# Fitting a minibinder to the toxin CcdB

A phenylalanine near the C-terminus of CcdB, a bacterial toxin that poisons DNA gyrase, offers its ring to several hydrophobic side chains of a 92-residue minibinder. The structures described here, and every shift in binding, come from computation rather than experiment.

Target sequence: MAHLDVFRNPDATTASVIPYVVDVQSELLADLPTHVVIPLAYPEAIETPILRLNPKVGVGDTALVVLTQDMASVSNRLLRHPVANLSPQRDEILAALDFLFTGF

Starting binder: SRSEEYIRQLRSALLVLEPLLLRVPLDREVLLNRRFIMDDGSVSVPLRIVVRGARVTIGPEINTDDPELRARIRAEIEAFAREVEAERRRRS

Computed backbone of the complex, before any changes:
């Protein structure tokens, strides 16, 4: 499943702080040339996380923070070979997106 | 061409962004720092997107030396911002 698939960060300039991205693109829009991704950063990368905006997730044994406010657009050609899927944390990730835009 | 592919990818990114910006309540201000990562690995420097009231401001930093492509990208972003502002005003 492509929704909430996790990929290695395709941006080499930030990969040491942000090892992964999560694809939050709607399955209805999965054929678009770019997908919306959210960075998954090491906890040290954010000084003052807002719990509803920046939920904690795990990829393998690595604990990470969802940097919802730093969402990016990535060519779907760079989203190859998913390493995990965050569907178990779907509700928290979607709530963070809702919080980002609506405040609720 | 590479220029046409870049514009196609930019339009795709803006298309997905539009409904998200329309969800922002008129009394809320949202600041986004967004990056665009193209299929050749190039990255535009973070775009500052400010939504305040009906207004949408997008300050592009465009990662290309091609002045014609830079102008096209600016035009796409400006047209997008105008369209979102118009729809936000219609809903206000």
């Amino acid at each position: 499943m492509a929704h909430l698939d996790v990929f290695r960060n395709p941006d080499a300039t930030t990969a040491s702080v942000i090892p992964y991205v999560v694809d939050v693109q709607s399955e209805l829009l999965a054929d678009l040339p770019t997908h919306v991704v959210i960075p998954l950063a090491y906890p040290e990368a954010i000084e003052t996380p807002i719990l509803r905006l920046n939920p904690k997730v795990g990829v393998g044994d690595t604990a990470l923070v969802v940097l919802t406010q730093d969402m990016a657009s990535v060519s779907n050609r760079l989203l190859r070979h998913p390493v995990a899927n965050l569907s178990p944390q779907r509700d928290e990730i979607l709530a963070a997106l809702d919080f980002l835009f609506t405040g609720f | 061409s590479r220029s046409e592919e870049y514009i196609r990818q930019l339009r795709s990114a803006l298309l997905v962004l539009e409904p998200l910006l329309l969800r922002v309540p008129l009394d809320r201000e949202v600041l986004l720092n967004r990056r665009f990562i193209m299929d050749d690995g190039s990255v535009s420097v973070p775009l500052r997107i400010v939504v305040r009231g009906a207004r949408v401001t997008i300050g592009p930093e465009i990662n290309t030396d091609d002045p014609e492509l830079r102008a096209r990208i600016r035009a796409e972003i400006e047209a997008f911002a105008r369209e979102v502002e118009a729809e936000r005003r219609r809903r206000s």

That phenylalanine is target F101, and binder L20, V24 and L32 gather around it. The binder's first helix also lies across target L32, P33, T34 and V36, while its first strand pairs with the backbone of target S73 and S75. Each mutant is made from the parent, the best design so far, and compared with it.

## 1. L21F and V43S

Problem: What follows from L21F in the first helix together with V43S in a loop?

Solution: The mutant ranks worse. Binder L21 only grazes target F101, as V43 does target D11. The mutant cannot be placed reliably on the target, and these faint contacts do not explain the loss.

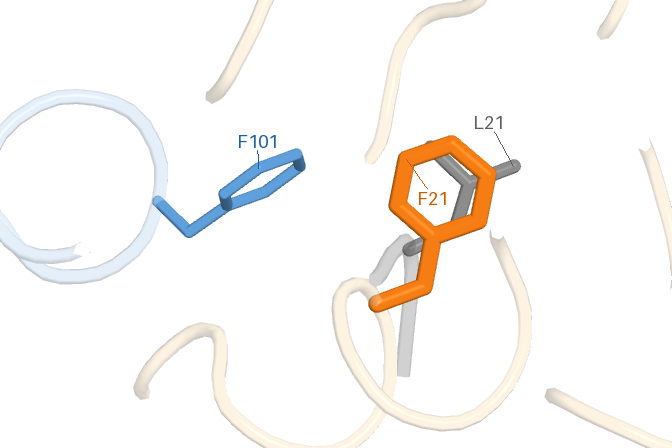
L21F beside target F101, with the old side chain gray, the new one orange and the target blue. Only one of the repeated predictions is pictured each time, with dashes for its possible hydrogen bonds; the discussion ignores those that don't recur across predictions.

## 2. R35Y and M38F

Problem: How do two aromatic substitutions fare, R35Y in the first strand and M38F just beyond it?

Solution: Predicted affinity increases, and this becomes the parent. Binder Y35 gives up the arginine's salt bridge to target D11 but keeps the backbone hydrogen bond to S73. Binder F38, like the methionine, only brushes target L78. The salt bridge appears dispensable, though neither substitution can be credited alone.

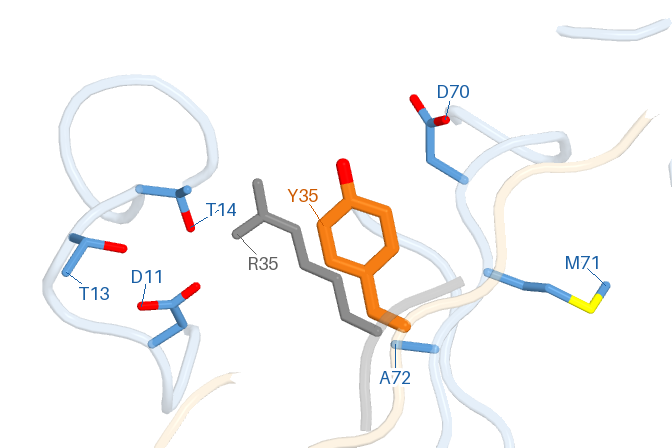
R35Y with target D11, D70, M71 and A72.

## 3. L32E

Problem: What does a negative charge do in the first strand, through L32E?

Solution: It is predicted to be very harmful. Binder L32 rests against target M71 and F101, and with glutamate no dependable bound structure emerges. Burying a charge between these nonpolar side chains is probably costly.

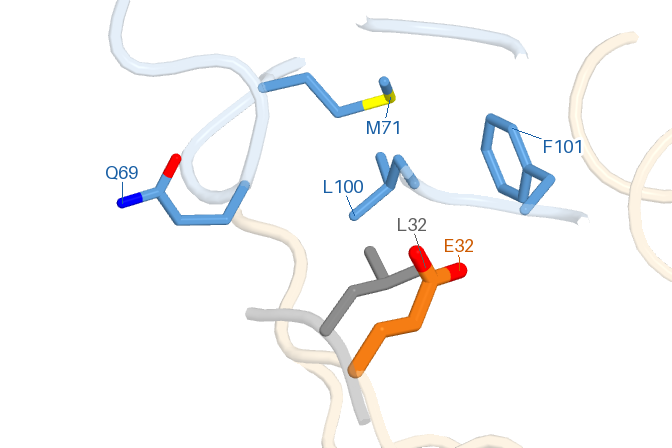
L32E with target Q69, M71, L100 and F101.

## 4. R8E, R28V, V30S and R34P

Problem: What happens when helix substitution R8E and loop substitution R28V join V30S and R34P in the strand?

Solution: The mutant ranks far worse. In the parent, R8 touches target P33, R28 hydrogen-bonds to the backbone of target F99 and L100, V30 meets target F101, and R34 engages target M71 and S73. The mutant's placement is uncertain. Valine cannot replace arginine's hydrogen bonds, serine offers less nonpolar surface and proline disrupts strands, so several causes are plausible.

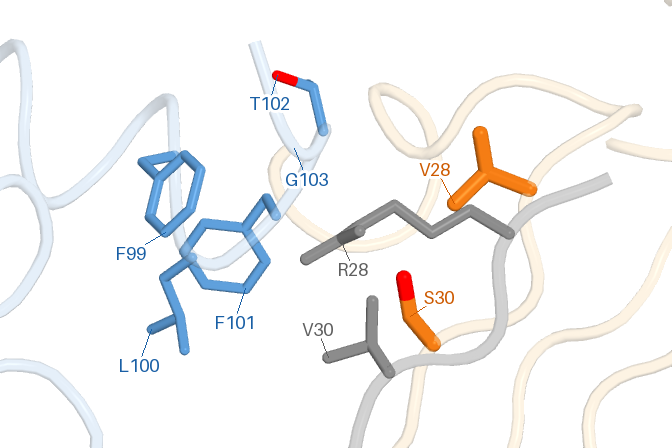
R28V and V30S with target F99 through G103.

## 5. Q9I, S12Q, N33L and I37V

Problem: How does the binder respond to Q9I and S12Q in the helix, plus N33L and I37V in the strand?

Solution: Predicted affinity decreases sharply. Binder Q9 and S12 originally contact target T34, the serine through hydrogen bonds. Binder I37 lies against target V74, while N33 skims target Q69 to M71. Disturbing helix and strand together may be too much, but there is no trustworthy model of the complex to check.

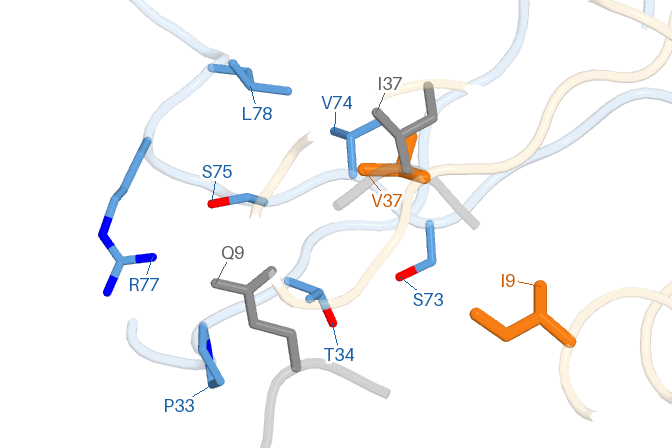
I37V and Q9I with target T34, S73, V74 and S75.

## 6. R34M

Problem: What comes of trading a charged strand residue for a flexible, nonpolar one in R34M?

Solution: The substitution is predicted to be helpful and is carried forward. Binder R34 touches target M71 and hydrogen-bonds to S73, whereas methionine nestles among target V36, M71, A72 and S73. This largely nonpolar patch probably suits an uncharged chain. Other contacts shift too: binder Q9 gains a hydrogen bond to target S73, and binder A13 loses one to target T34.

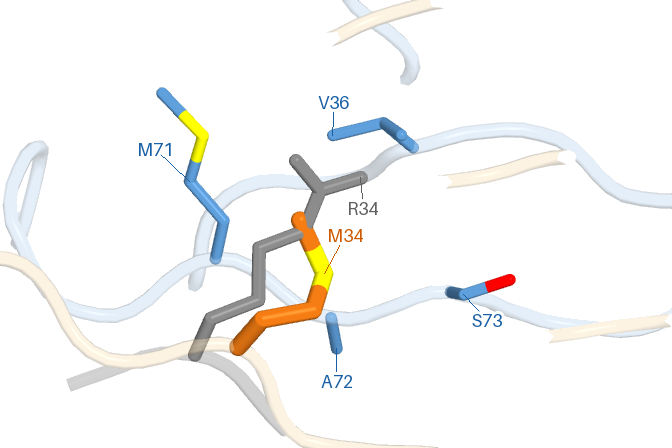
R34M with target V36, M71, A72 and S73.

## 7. V24W

Problem: What is the effect of V24W, which enlarges a residue in the loop after the first helix?

Solution: This mutant ranks far worse. Binder V24 sits against target F101, and the tryptophan version finds no convincing bound arrangement. The large indole likely crowds the cluster around the target's ring.

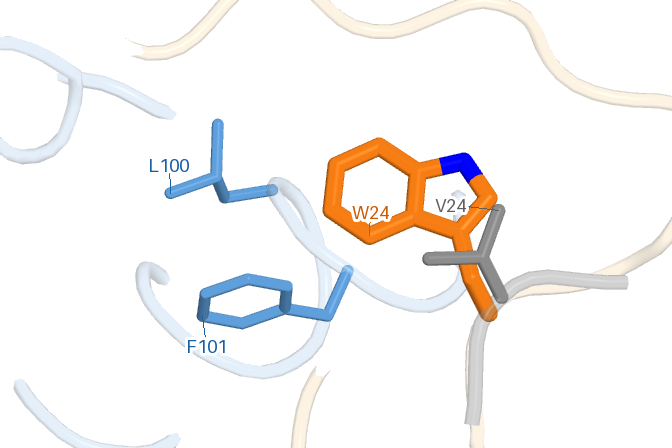
V24W with target L100 and F101.

## 8. Q9E

Problem: Does it matter if an amide in the first helix becomes an acid, as in Q9E?

Solution: Predicted affinity increases, giving a new parent. Binder E9 still leans on target T34, but its hydrogen bond goes to target S75 instead of S73. A carboxylate is a good acceptor for a serine hydroxyl, which may explain the gain. The helix also settles differently, with binder S12 now against target P33 and T34, and binder V16 exchanging target L29 for Q25.

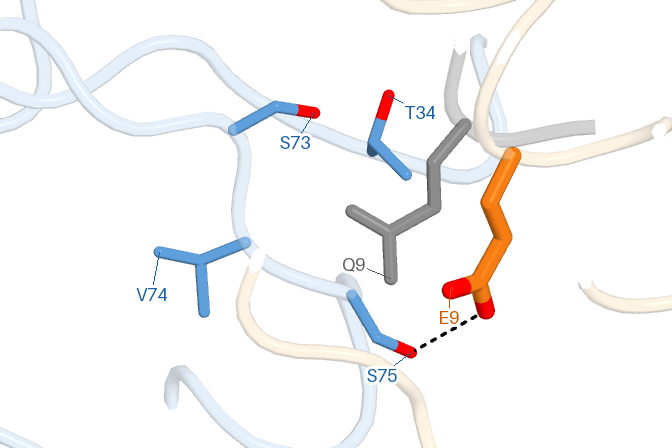
Q9E with target T34, S73, V74 and S75.

## 9. F36Y

Problem: What does one added hydroxyl do in the first strand, through F36Y?

Solution: Predicted affinity decreases steeply. Either ring rests on target S73, and the only contact lost is a hydrogen bond from binder D39 to target S75. The contacts do not account for so large an effect.

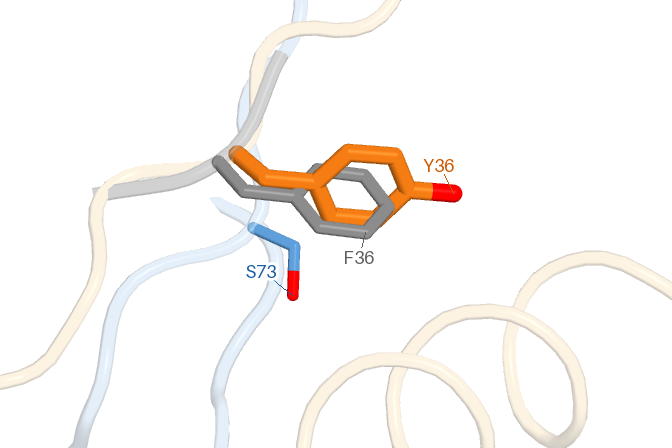
F36Y with target S73.

## 10. L20A

Problem: How does the design fare when L20A shortens a side chain in the first helix?

Solution: It ranks worse. Alanine still reaches target F101 but presumably covers less of the ring than leucine. The binder's strand picks up contacts with target D70 and A72, yet binder I37 loses its backbone bond to target S75, and binder S12 its packing against target P33 and T34.

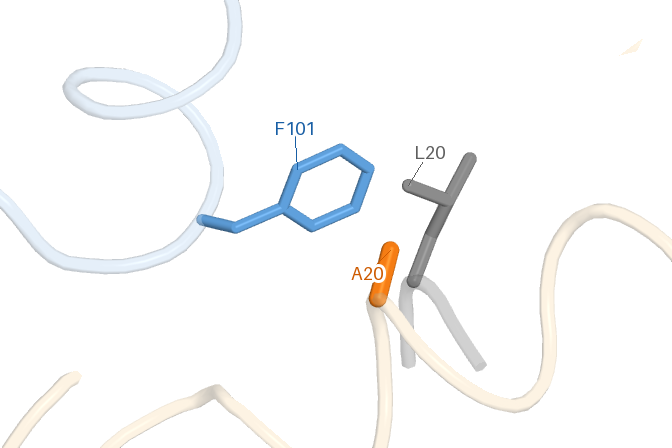
L20A with target F101.

## 11. S12F and V16N

Problem: What results from S12F and V16N, one turn apart on the first helix?

Solution: The pair is predicted to be strongly harmful. Binder F12 spreads over target L32, P33 and T34 but lacks the serine's hydrogen bonds. Binder N16 stays against target V36 and adds hydrogen bonds to Q25 and T34. Meanwhile binder R8, E9 and L15 all lose packing, suggesting a displaced helix, although either substitution could be responsible.

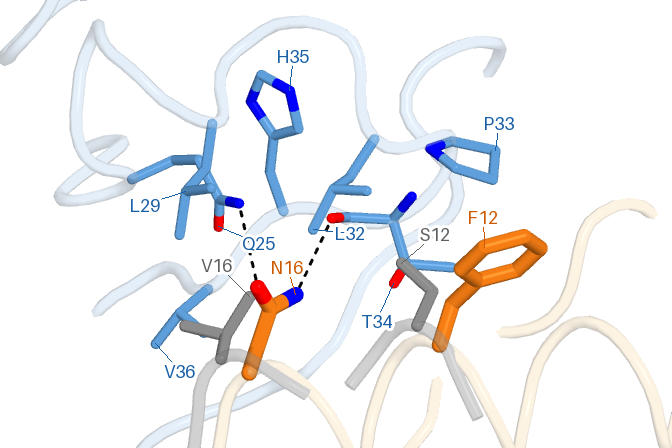
S12F and V16N with target Q25, L32, P33, T34 and V36.

## 12. R70A

Problem: What happens when R70A removes a charge from the second helix?

Solution: The substitution is predicted to be harmless, ranking about level, and the parent stays. Neither arginine nor alanine makes lasting contact with the target here, which fits the result.

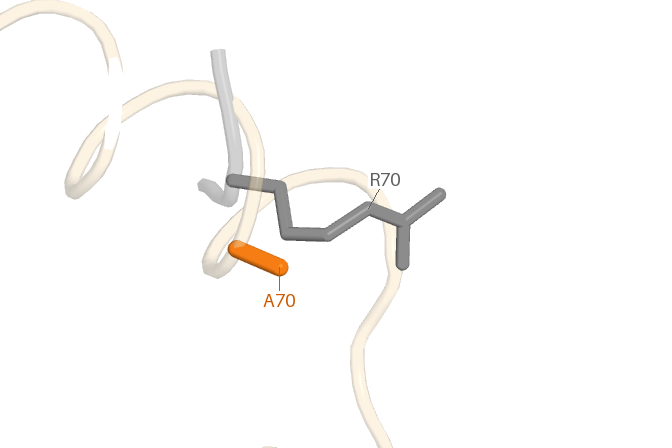
R70A, with no target residue near enough to draw.

## 13. L20V, L21F, V24R and Y35N

Problem: How do L20V and L21F in the helix combine with V24R in the loop and Y35N in the strand?

Solution: Together they rank far worse. Binder L20 and V24 normally press on target F101, with L21 at the fringe, while Y35 lies on target A72 and pairs with the target's backbone. The mutant's binding mode is unresolved. A charge beside F101 is a reasonable suspect, but its effect is not isolated.

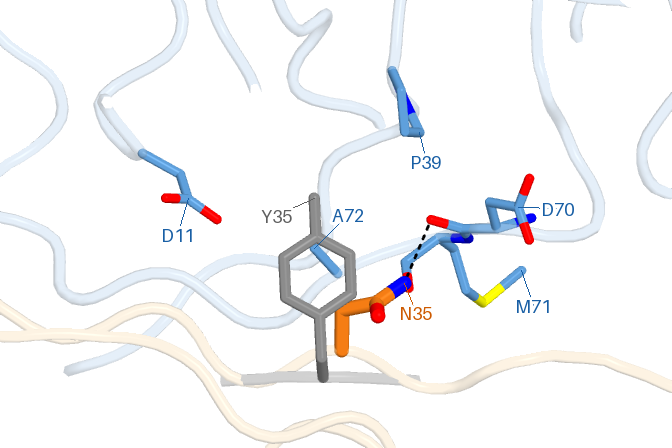
Y35N with target D11, D70, M71 and A72.

## 14. M34F

Problem: How does an aromatic ring compare with the strand's methionine, in M34F?

Solution: Predicted affinity decreases. Binder F34 keeps the contacts with target V36 and M71 and adds S73, but binder D39 loses its hydrogen bond to target S75. Since methionine outranks both arginine and phenylalanine, the patch seems to prefer a side chain that is flexible as well as nonpolar.

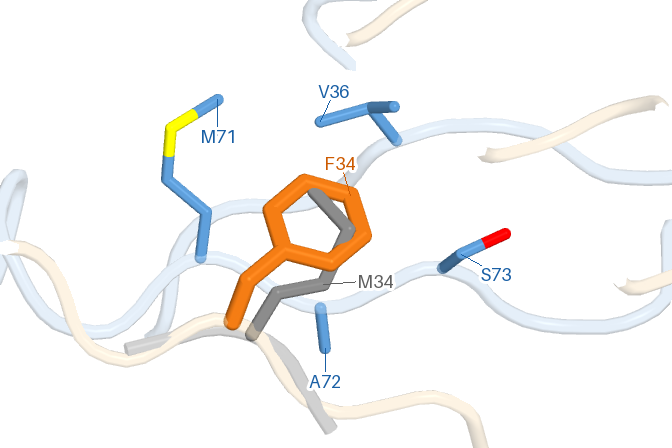
M34F with target V36, M71, A72 and S73.

## 15. L32S

Problem: What does L32S, a small, neutral, polar replacement, do in the first strand?

Solution: It is predicted to be harmful. Serine hydrogen-bonds to the backbone of target Q69 but gives up leucine's packing against Q69, M71 and F101, and binder V30 loses touch with target L100. Taken with L32E, this suggests that the position needs nonpolar bulk.

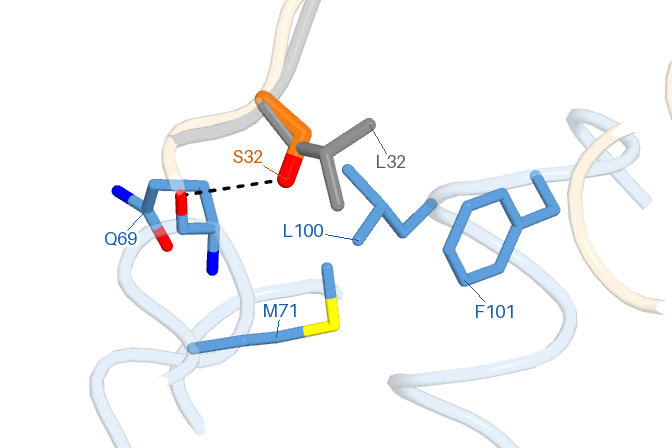
L32S with target Q69, M71, L100 and F101.

## 16. Y6T, A13G, E18R and P46Y

Problem: What follows from Y6T, A13G and E18R in the first helix, with P46Y in the second strand?

Solution: The mutant ranks better and becomes the parent. Binder residue 13 only brushes target T34 and S73, before and after, and the other three make no persistent contact. Elsewhere, binder E9 gains packing on target S75, and V16 on target L29. Binder S12 and D39 each lose a hydrogen bond, and binder L32 leaves target M71. The benefit may be indirect, and no single substitution can claim it.

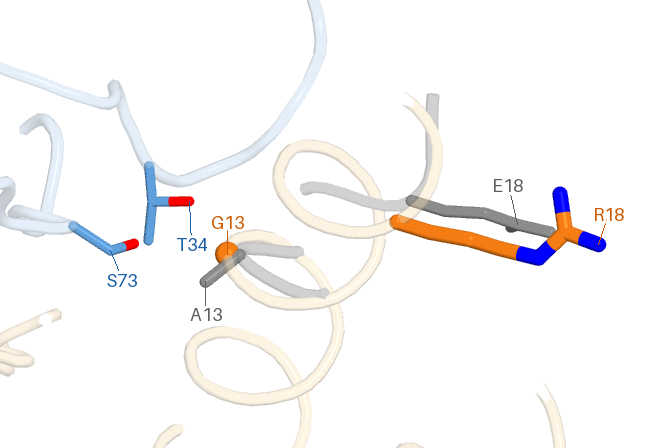
A13G and E18R with target T34 and S73.

## 17. Y35H

Problem: Does a smaller ring in the first strand, through Y35H, make a difference?

Solution: Predicted affinity is essentially unchanged, so the parent is kept. Histidine preserves the backbone bonds to target M71 and S73 and the packing on A72, and adds a contact with D11. Either ring appears to support the strand pairing.

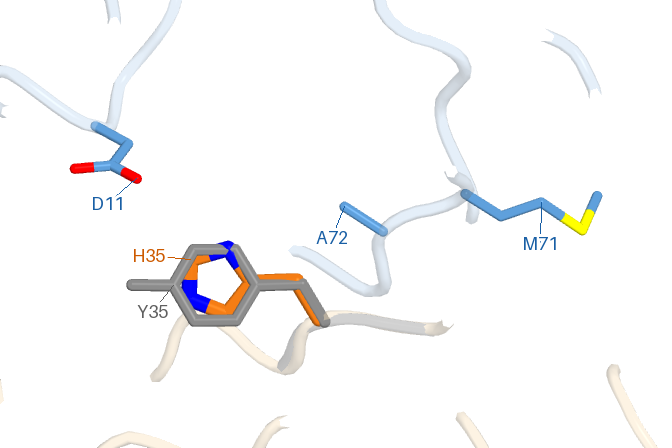
Y35H with target D11, M71 and A72.

## What CcdB wants from a binder

The best design is mutant 16, which ranks far better than the start and has a confidently modelled interface. It carries Y6T, Q9E, A13G, E18R, R34M, R35Y, M38F and P46Y.

Final binder: SRSEETIRELRSGLLVLRPLLLRVPLDREVLLNMYFIFDDGSVSVYLRIVVRGARVTIGPEINTDDPELRARIRAEIEAFAREVEAERRRRS

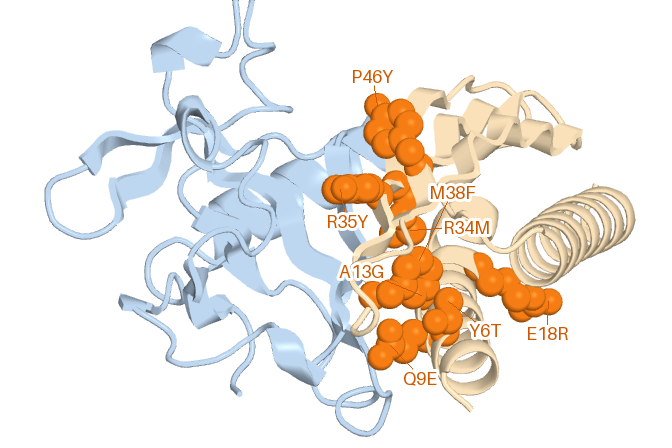
The final complex, with the target pale blue, the binder pale orange and side chains that differ from the start as orange spheres.

The predictions favor an aliphatic collar around target F101, formed by binder L20, V24, V30 and L32. Beside it, binder R23 makes a salt bridge with target D98, and binder R28 hydrogen-bonds to the backbone of target F99 and L100.

They also favor a strand, binder N33 to I37, paired with the target's backbone from Q69 to S75. It does best with methionine at 34, tyrosine or histidine at 35 and phenylalanine at 36. On the binder's helix, the favored set is glutamate at 9 for target S75, a small hydrogen-bonding serine at 12 for target T34, and valine at 16 for target V36, though the last two are never tested alone.

The predictions argue against polar residues at binder position 32, trimming 20, placing large rings at 24 or 34, and adding a hydroxyl at 36.